# A nanobody against an MPN domain-containing protein

The target is an MPN domain-containing protein, possibly a single domain of a longer chain.

Target sequence: MIVLDNDVQKIIVQHAVDTYPDECCGFLYGNEDSNGRRIISLARVVKNAKDGDKGRRFEISPQDYIAAEKYAEEQQLELLGVYHSHPDHPAIPSEHDRAAAQPFFSYLIISVNNKEPGAIRSWRLNDDGQFDEENNHLITM

Starting nanobody (VHH): QVQLQESGGGLVQPGGSLRLSCAASGSIFREYPLGWYRQPPGKQREWVATIMLSGRTYYADSVKGRFAISRDNAKNTVYLQMNDLKPEDTAVYYCNAAFLTDGSWGQGTQVTVSS

Here is the predicted structure of the unmutated complex.
């Protein structure tokens, strides 16, 4: 289960809408409690490093992942996941998303349909390397 | 050229234990989280465990409670302690850096769990 603070949700929604029709991406920071619930208290925008078709793909460089881990340590938080947007597509991970995913991250996807924010859904890889949807508690803005 | 090297594999009986080692170059060890992966016979490579630079650890569900990943900063080495080994743990085990999308794989180290 994943829970977003209201400020985090606002940042993600605004970033996705502002980046439309390209995919946006960023990092999710917070803590995991003793019941395995992830509380996301901070989101940080990162440049979509995809060369070429950013409307259908995003990429985060290895250097940006390492900088994000260092930032989490400085903030006394955990780097718990990544968000990205799907312009004009459902909030369902693609095969490219699955192939690039880290098994210990939550993957939050926001759809943006014709410049309007849509569904926000969260996903994690299972032991078979396939995405399972993660329960989330989001407030529609 | 060789930045990560696995060792410590072998033949072990079910219920036994084995410790794998991943010797890393100083730059890789200091700059990247390191993890263990395995490729069972006839299957795709799968993730086993990761240790972050902070020391935080993550495990695949299939190995939680049985495997422990750790690091030794003085030796630039990451370990995988494998306890209560089962036949389904039979695989070639690989060490690699997290977050490197083009990461090269070493030769790995064979672990065989059989009577």
């Amino acid at each position: 289960m994943i829970v977003l603070d209201n400020d985090v949700q606002k940042i993600i929604v605004q970033h996705a809408v502002d980046t439309y029709p390209d995919e946006c991406c960023g990092f999710l920071y917070g803590n995991e409690d003793s019941n395995g619930r992830r509380i996301i208290s901070l989101a940080r925008v990162v440049k979509n490093a995809k060369d070429g078709d950013k409307g259908r793909r995003f990429e985060i460089s290895p250097q940006d992942y390492i900088a994000a881990e260092k930032y989490a340590e400085e903030q006394q938080l955990e780097l718990l996941g990544v968000y990205h947007s799907h312009p004009d597509h459902p909030a369902i991970p693609s095969e490219h998303d699955r192939a690039a995913a880290q098994p210990f991250f939550s993957y939050l996807i926001i759809s943006v349909n014709n410049k309007e924010p849509g569904a926000i859904r969260s996903w994690r890889l299972n032991d078979d390397g396939q995405f399972d949807e993660e329960n989330n508690h989001l407030i529609t803005m | 050229q060789v930045q990560l090297q696995e060792s410590g594999g072998g033949l072990v009986q079910p219920g036994g234990s084995l410790r794998l080692s991943c010797a890393a170059s100083g730059s890789i060890f200091r700059e990247y989280p390191l993890g263990w992966y395995r490729q069972p016979p006839g299957k795709q490579r799968e993730w086993v465990a990761t240790i972050m630079l902070s020391g935080r650890t993550y495990y695949a569900d299939s190995v939680k409670g049985r495997f422990a990943i750790s690091r030794d900063n003085a030796k630039n080495t990451v370990y995988l302690q494998m306890n209560d080994l089962k036949p389904e743990d039979t695989a070639v085990y690989y060490c690699n850096a997290a977050f490197l999308t083009d990461g090269s794989w070493g030769q790995g180290t064979q672990v065989t769990v059989s009577s």

Both chains are numbered sequentially, without an antibody numbering scheme. The site on the target spans helical residues Pro62, Tyr65, Ile66, Glu69 and Glu73, strand residues including Glu32, Arg38 and Glu78, and a loop running from Gln102 to Phe105. Nothing here has been measured: the structures and the effects on binding are all computed predictions.

Each mutant carries one or two swaps in the nanobody and is compared with the template, the best design up to that point.

## CDR1 and CDR3 at the helical face

The first mutant combines Glu31→Phe in CDR1 with Phe99→Gly in CDR3, and predicted binding is much weaker. In the template, Glu31 only grazes the target's Ile66, whereas Phe99 lies against its Tyr65, Ile66, Gln102, Phe104 and Phe105. The mutant has no reliable placement. Removing a ring from such an aromatic patch is the likelier cause, though the swaps are not separated.

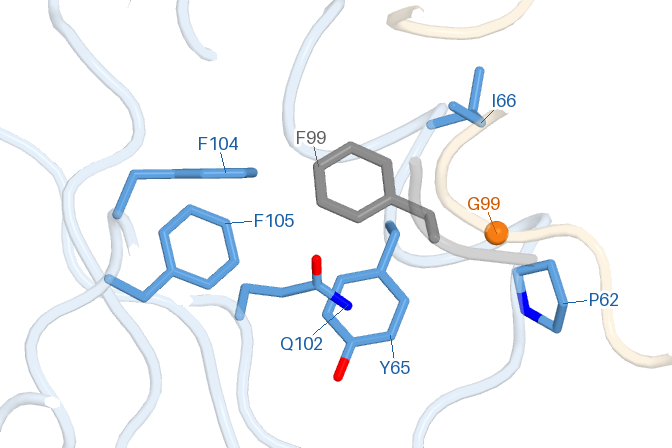
Phe99→Gly overlaid on the template's pose near target Tyr65, Ile66 and Phe104, with the old side chain gray, the new residue orange and the target blue. Each close-up shows one of several predicted models, with close polar atoms joined by dashes; the description keeps to bonds found in a majority of the models.

With Glu31→Tyr and Phe99→Met, the nanobody is expected to be a far weaker binder. Again it finds no convincing position. Methionine is hydrophobic but flexible, and may be a poor substitute for a flat ring among the target's aromatics.

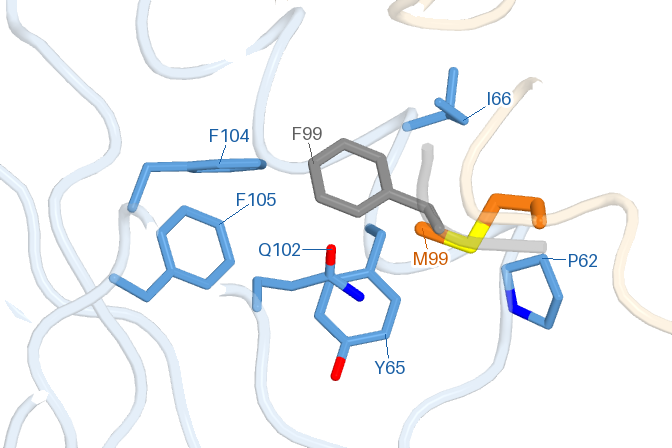
Phe99→Met overlaid on the template's pose, with target Tyr65, Phe104 and Phe105.

## CDR2 and the acidic edge

Tyr58→Lys in CDR2 makes predicted binding stronger, and this mutant becomes the template. The tyrosine rests on the target's Phe104. Lysine keeps that contact and adds a salt bridge to the target's Glu78. It seems suited to this boundary, offering a hydrocarbon stem to the ring and a positive tip to the carboxylate.

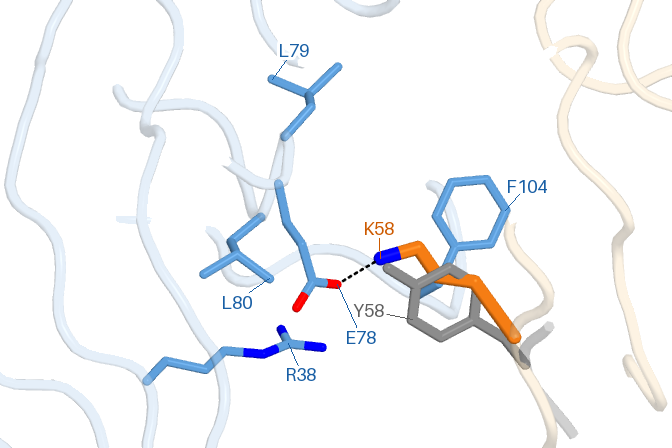
Tyr58→Lys beside target Arg38, Glu78 and Phe104.

Tyr32→Phe in CDR1 with Ser54→Gly in CDR2 leaves predicted binding about the same, so the template stays. Tyr32 skims the target's Pro62 in this template, while Phe32 sits against its Ile66. Ser54 touches and hydrogen-bonds to the target's Glu73, and glycine still makes a hydrogen bond there through its backbone. Neither hydroxyl appears essential.

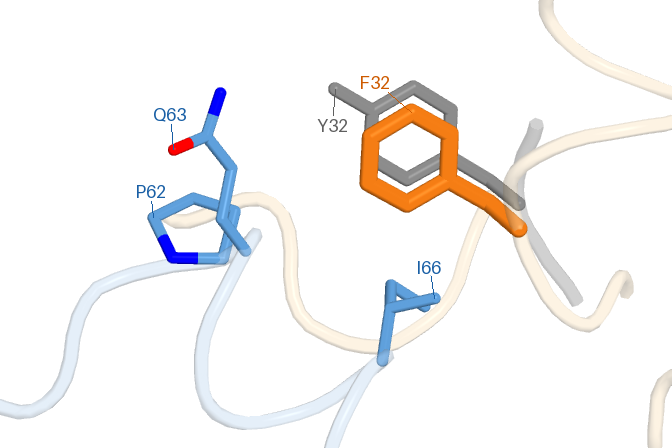
Tyr32→Phe near target Pro62, Gln63 and Ile66.

## Around the target's Tyr65 and Phe104

When Tyr32→Phe is paired with Phe99→Gly, predicted binding is far weaker. The complex can no longer be modelled with confidence. Since Phe32 is tolerated in the preceding mutant, suspicion falls on glycine, which leaves nothing to fill the space beside the target's Tyr65 and Phe104.

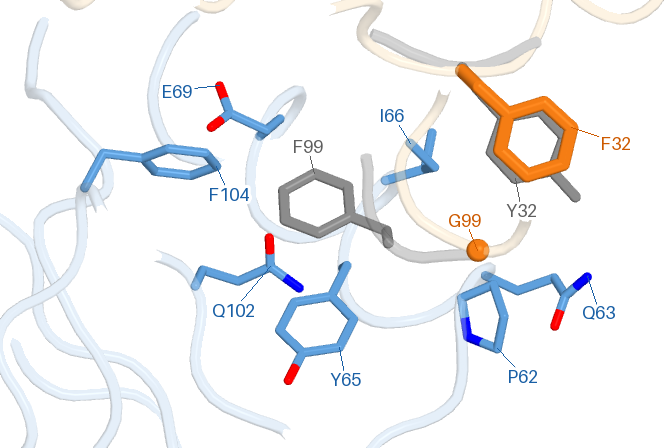
Phe99→Gly and Tyr32→Phe overlaid on the template's pose, with target Pro62, Tyr65, Ile66 and Phe104.

Glu31→Phe with Met52→Phe in CDR2 gives what is expected to be a weaker binder. Phe31 hardly reaches the target's Ile66, just like the glutamate, and Phe52 meets the same target residues as methionine, Glu69 and Phe104. The nanobody's Ala98 also settles against Phe104. These contacts do not explain the decline.

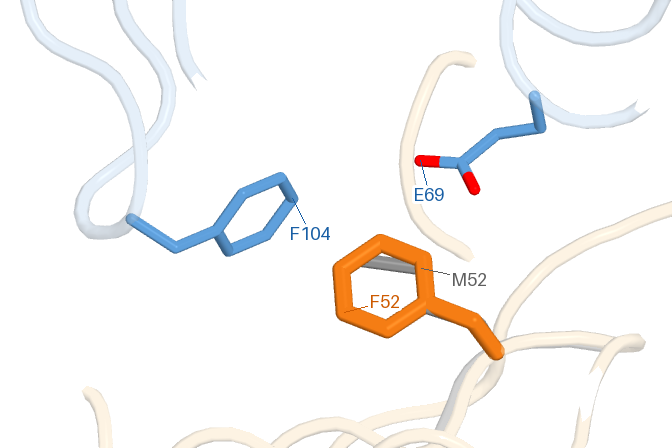
Met52→Phe beside target Glu69 and Phe104.

Predicted binding is much weaker for Arg56→Val in CDR2 with Phe99→Leu. Arg56 lies along the target's Glu78 and forms a salt bridge with it; valine holds no lasting contact. Leu99 retains the target's Tyr65 and Gln102 but loses Ile66, Phe104 and Phe105. A new backbone hydrogen bond from the nanobody's Ser54 to target Glu69 apparently cannot offset these losses.

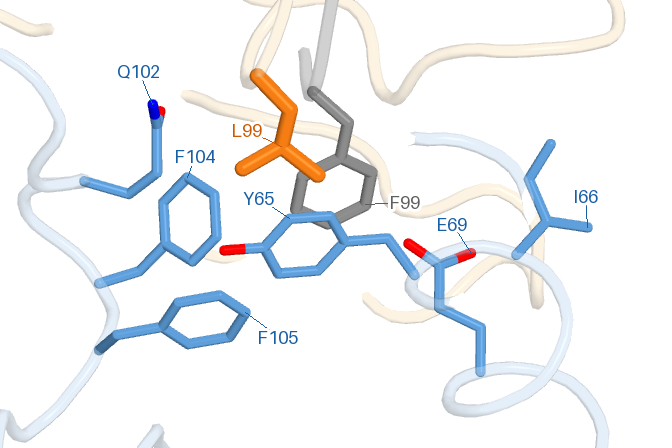
Phe99→Leu among target Tyr65, Gln102, Phe104 and Phe105.

Combining Thr50→Gly in CDR2 with Phe99→Trp, the next mutant is expected to be a much weaker binder. No dependable binding geometry emerges. Both original side chains touch the target's Phe104, so the pair may open a gap on one side of that ring while crowding another.

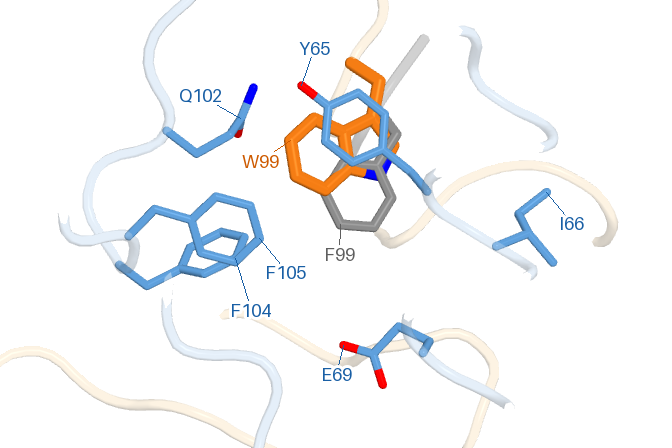
Phe99→Trp with target Tyr65, Ile66, Phe104 and Phe105.

Met52→Phe together with Ala98→Val in CDR3 yields stronger predicted binding, and both swaps pass into the template. Phe52 keeps the contacts with target Glu69 and Phe104. Ala98 only brushes the target's Gln102 and Phe104, whereas valine presses against Phe104, although the nanobody's Phe99 slips off target Ile66. A snugger hydrophobic enclosure of Phe104 is a plausible reason. Phe52 has now appeared with opposite outcomes, so its partner seems to matter, but neither swap is tested alone.

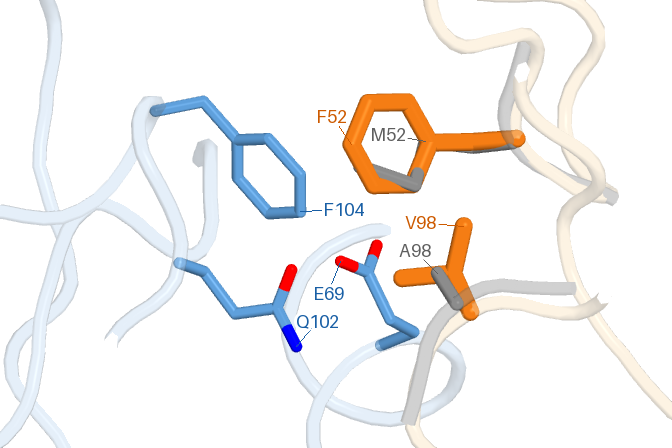
Met52→Phe and Ala98→Val around target Glu69, Gln102 and Phe104.

Tyr32→Phe on its own leaves predicted binding essentially unchanged, and the template keeps tyrosine. Either ring leans on the target's Ile66, suggesting that the hydroxyl adds little to this hydrophobic contact.

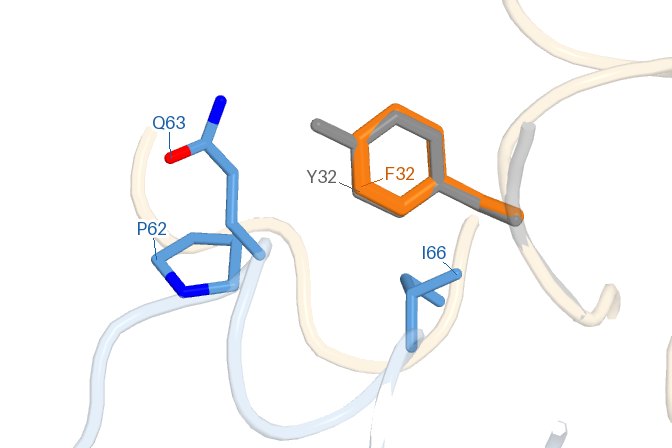
Tyr32→Phe alongside target Pro62, Gln63 and Ile66.

After the single swap Thr50→Leu, predicted binding is far weaker. Leucine touches the target's Phe104 as threonine does, but the nanobody's Phe52 loses its hold on that ring, while its Arg56 gains a salt bridge to target Glu69. The larger side chain probably disturbs the packing of its neighbour, so added hydrophobic bulk is not automatically useful.

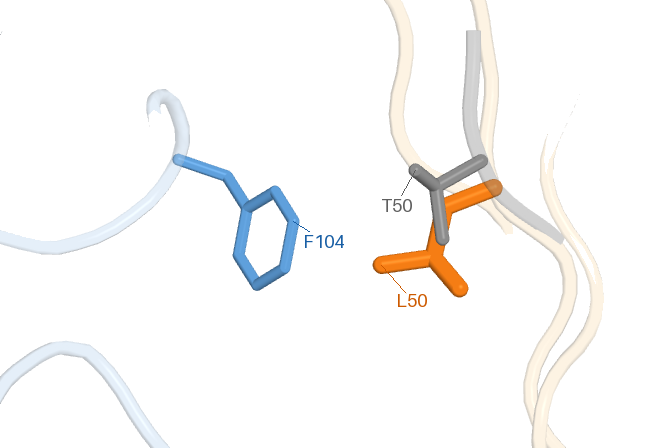
Thr50→Leu against target Phe104.

## Where the charged edge meets the aromatic patch

Pro33→Phe in CDR1 with Lys58→Asp is expected to be a far weaker binder. In the current template, Pro33 rests on the target's Ile66, and Lys58 touches its Phe104 and bridges to its Glu32 and Glu78, despite the like charge of target Arg38 nearby. The mutant's placement is uncertain. Aspartate should be repelled by those glutamates, though replacing the compact proline may also disrupt CDR1.

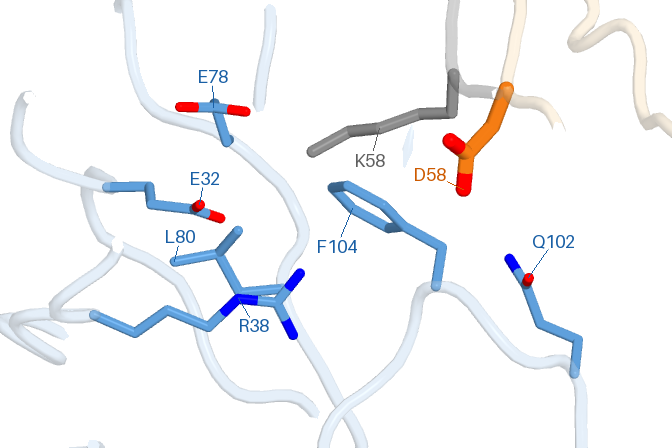
Lys58→Asp near target Glu32, Arg38, Glu78 and Phe104.

For Tyr32→Trp with Lys58→Asn, predicted binding is weaker. Tryptophan extends the contact with target Ile66 to Pro62, and the nanobody's Arg56 picks up a salt bridge to target Glu69. Asn58 still touches the target's Phe104 but gives up the salt bridges to Glu32 and Glu78. This fits a preference for positive charge at 58, without clearing tryptophan of a part in the loss.

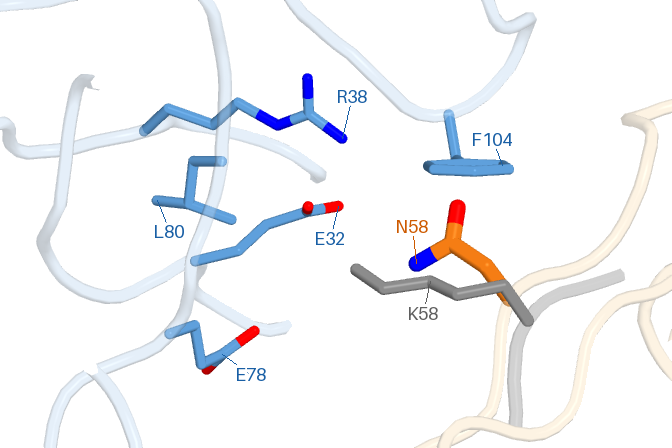
Lys58→Asn with target Glu32, Glu78 and Phe104.

Phe52→Ser with Thr101→Asn in CDR3 makes predicted binding much weaker. Serine leaves the target's Phe104 and scarcely reaches its Glu69 and Glu73. Residue 101 merely trades a glancing contact with target Pro62 for one with Gln102. The nanobody's Ser54 gains contact with Glu73, but its Thr50 loses Phe104 and its Lys58 loses the bridge to target Glu32. The ring at 52 may therefore help seat the whole of CDR2.

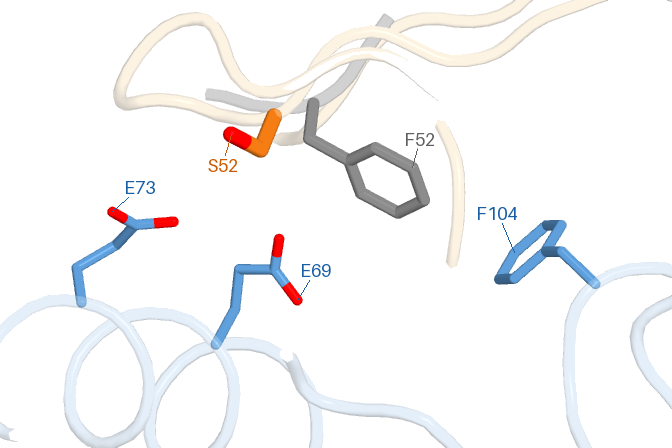
Phe52→Ser near target Glu69, Glu73 and Phe104.

## CDR3 and CDR2 across the aromatic patch

Phe99→Trp alone is expected to give a weaker binder. Tryptophan keeps the target's Tyr65, Gln102, Phe104 and Phe105 and also reaches its Ile66 and Glu69, so the contacts offer no clear explanation; the larger ring may simply fit less comfortably. The loss is milder than with Thr50→Gly alongside it, hinting that glycine has its own cost, although the templates differ.

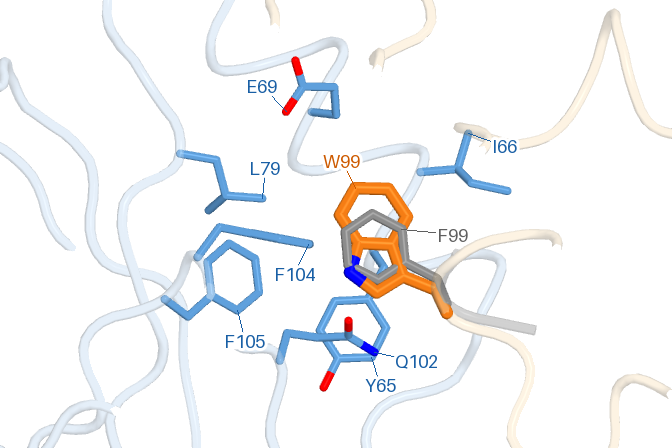
Phe99→Trp among target Tyr65, Ile66, Glu69, Phe104 and Phe105.

With Thr50→Met and Val98→Thr, predicted binding is much weaker. Both positions still touch the target's Phe104, and the nanobody's Phe99 regains target Ile66, so no lost contact accounts for it. Methionine might crowd position 50 as leucine seems to, and threonine puts a hydroxyl where valine offers the ring a methyl group.

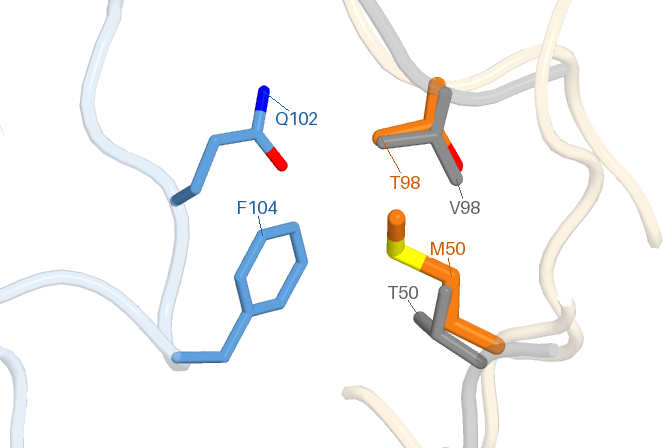
Val98→Thr and Thr50→Met beside target Gln102 and Phe104.

The mutant carrying Phe52→Arg and Phe99→Asp is expected to be a far weaker binder. It has no trustworthy docked arrangement. Two rings that flank the target's Phe104 give way to charged groups, which are costly to bury against a hydrophobic surface.

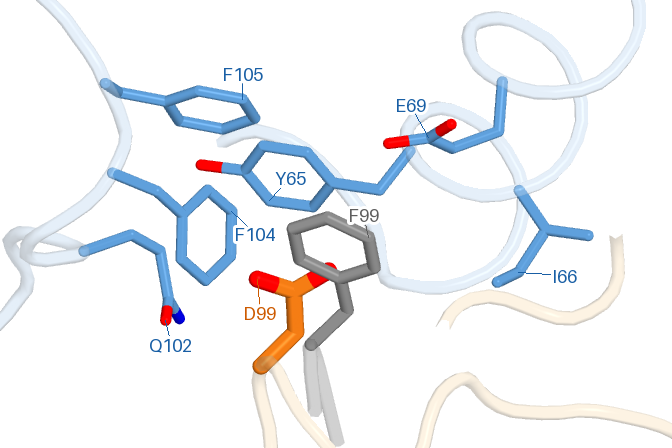
Phe99→Asp overlaid on the template's pose, with target Tyr65, Phe104 and Phe105.

Phe52→Ser with Arg56→Pro leaves predicted binding much weaker. Serine loses the target's Phe104 and only grazes Glu69, while proline abandons arginine's contact with target Glu78. The nanobody's Thr50 again parts from Phe104, and its Lys58 from target Glu32. These shared losses in both Ser52 mutants support a role for a large hydrophobic residue at 52, though proline may distort the loop as well.

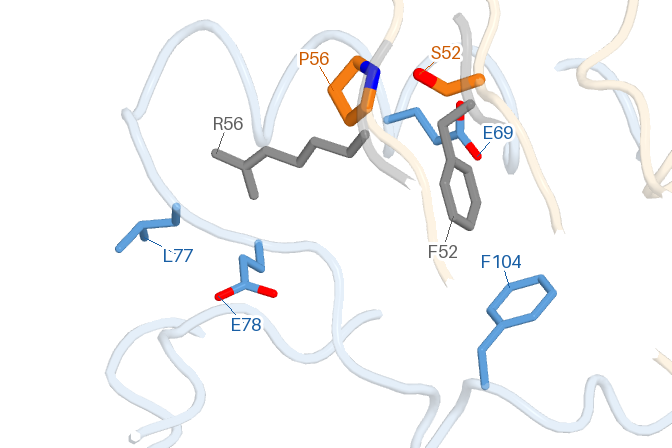
Phe52→Ser and Arg56→Pro near target Glu69, Glu78 and Phe104.

## What the site asks of a binder

The best design overall carries Tyr58→Lys, Met52→Phe and Ala98→Val. Its predicted binding is much stronger than that of the starting nanobody, and its interface is modelled with confidence.

Final sequence: QVQLQESGGGLVQPGGSLRLSCAASGSIFREYPLGWYRQPPGKQREWVATIFLSGRTKYADSVKGRFAISRDNAKNTVYLQMNDLKPEDTAVYYCNAVFLTDGSWGQGTQVTVSS

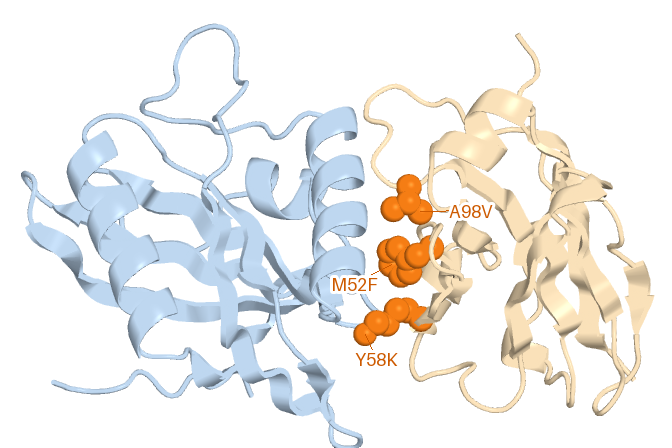
The final complex, with the target pale blue, the nanobody pale orange and the side chains that differ from the start as orange spheres.

The predictions favor a closely fitted enclosure of the target's Phe104, built from the nanobody's framework Trp47, Thr50, Phe52, Lys58, Val98 and Phe99. Position 99, which also meets target Tyr65, Gln102 and Phe105, does best as phenylalanine. Position 50 suits the compact threonine, and a ring at 52 works together with a small, branched hydrophobic residue at 98.

At the edges, the models favor lysine at 58, within reach of the target's Glu32 and Glu78. Arg56 beside Glu78 and Pro33 against Ile66 seem worth keeping, although neither is changed in isolation. Tyrosine and phenylalanine serve about equally at 32.

The predictions argue against enlarging 50 or 99 and, on the evidence of paired swaps, against small or charged residues at 52 or 99 and an acidic residue at 58. Extra contacts alone do not ensure stronger predicted binding: the favored design fits around Phe104 without crowding it and answers the neighbouring glutamates with positive charge.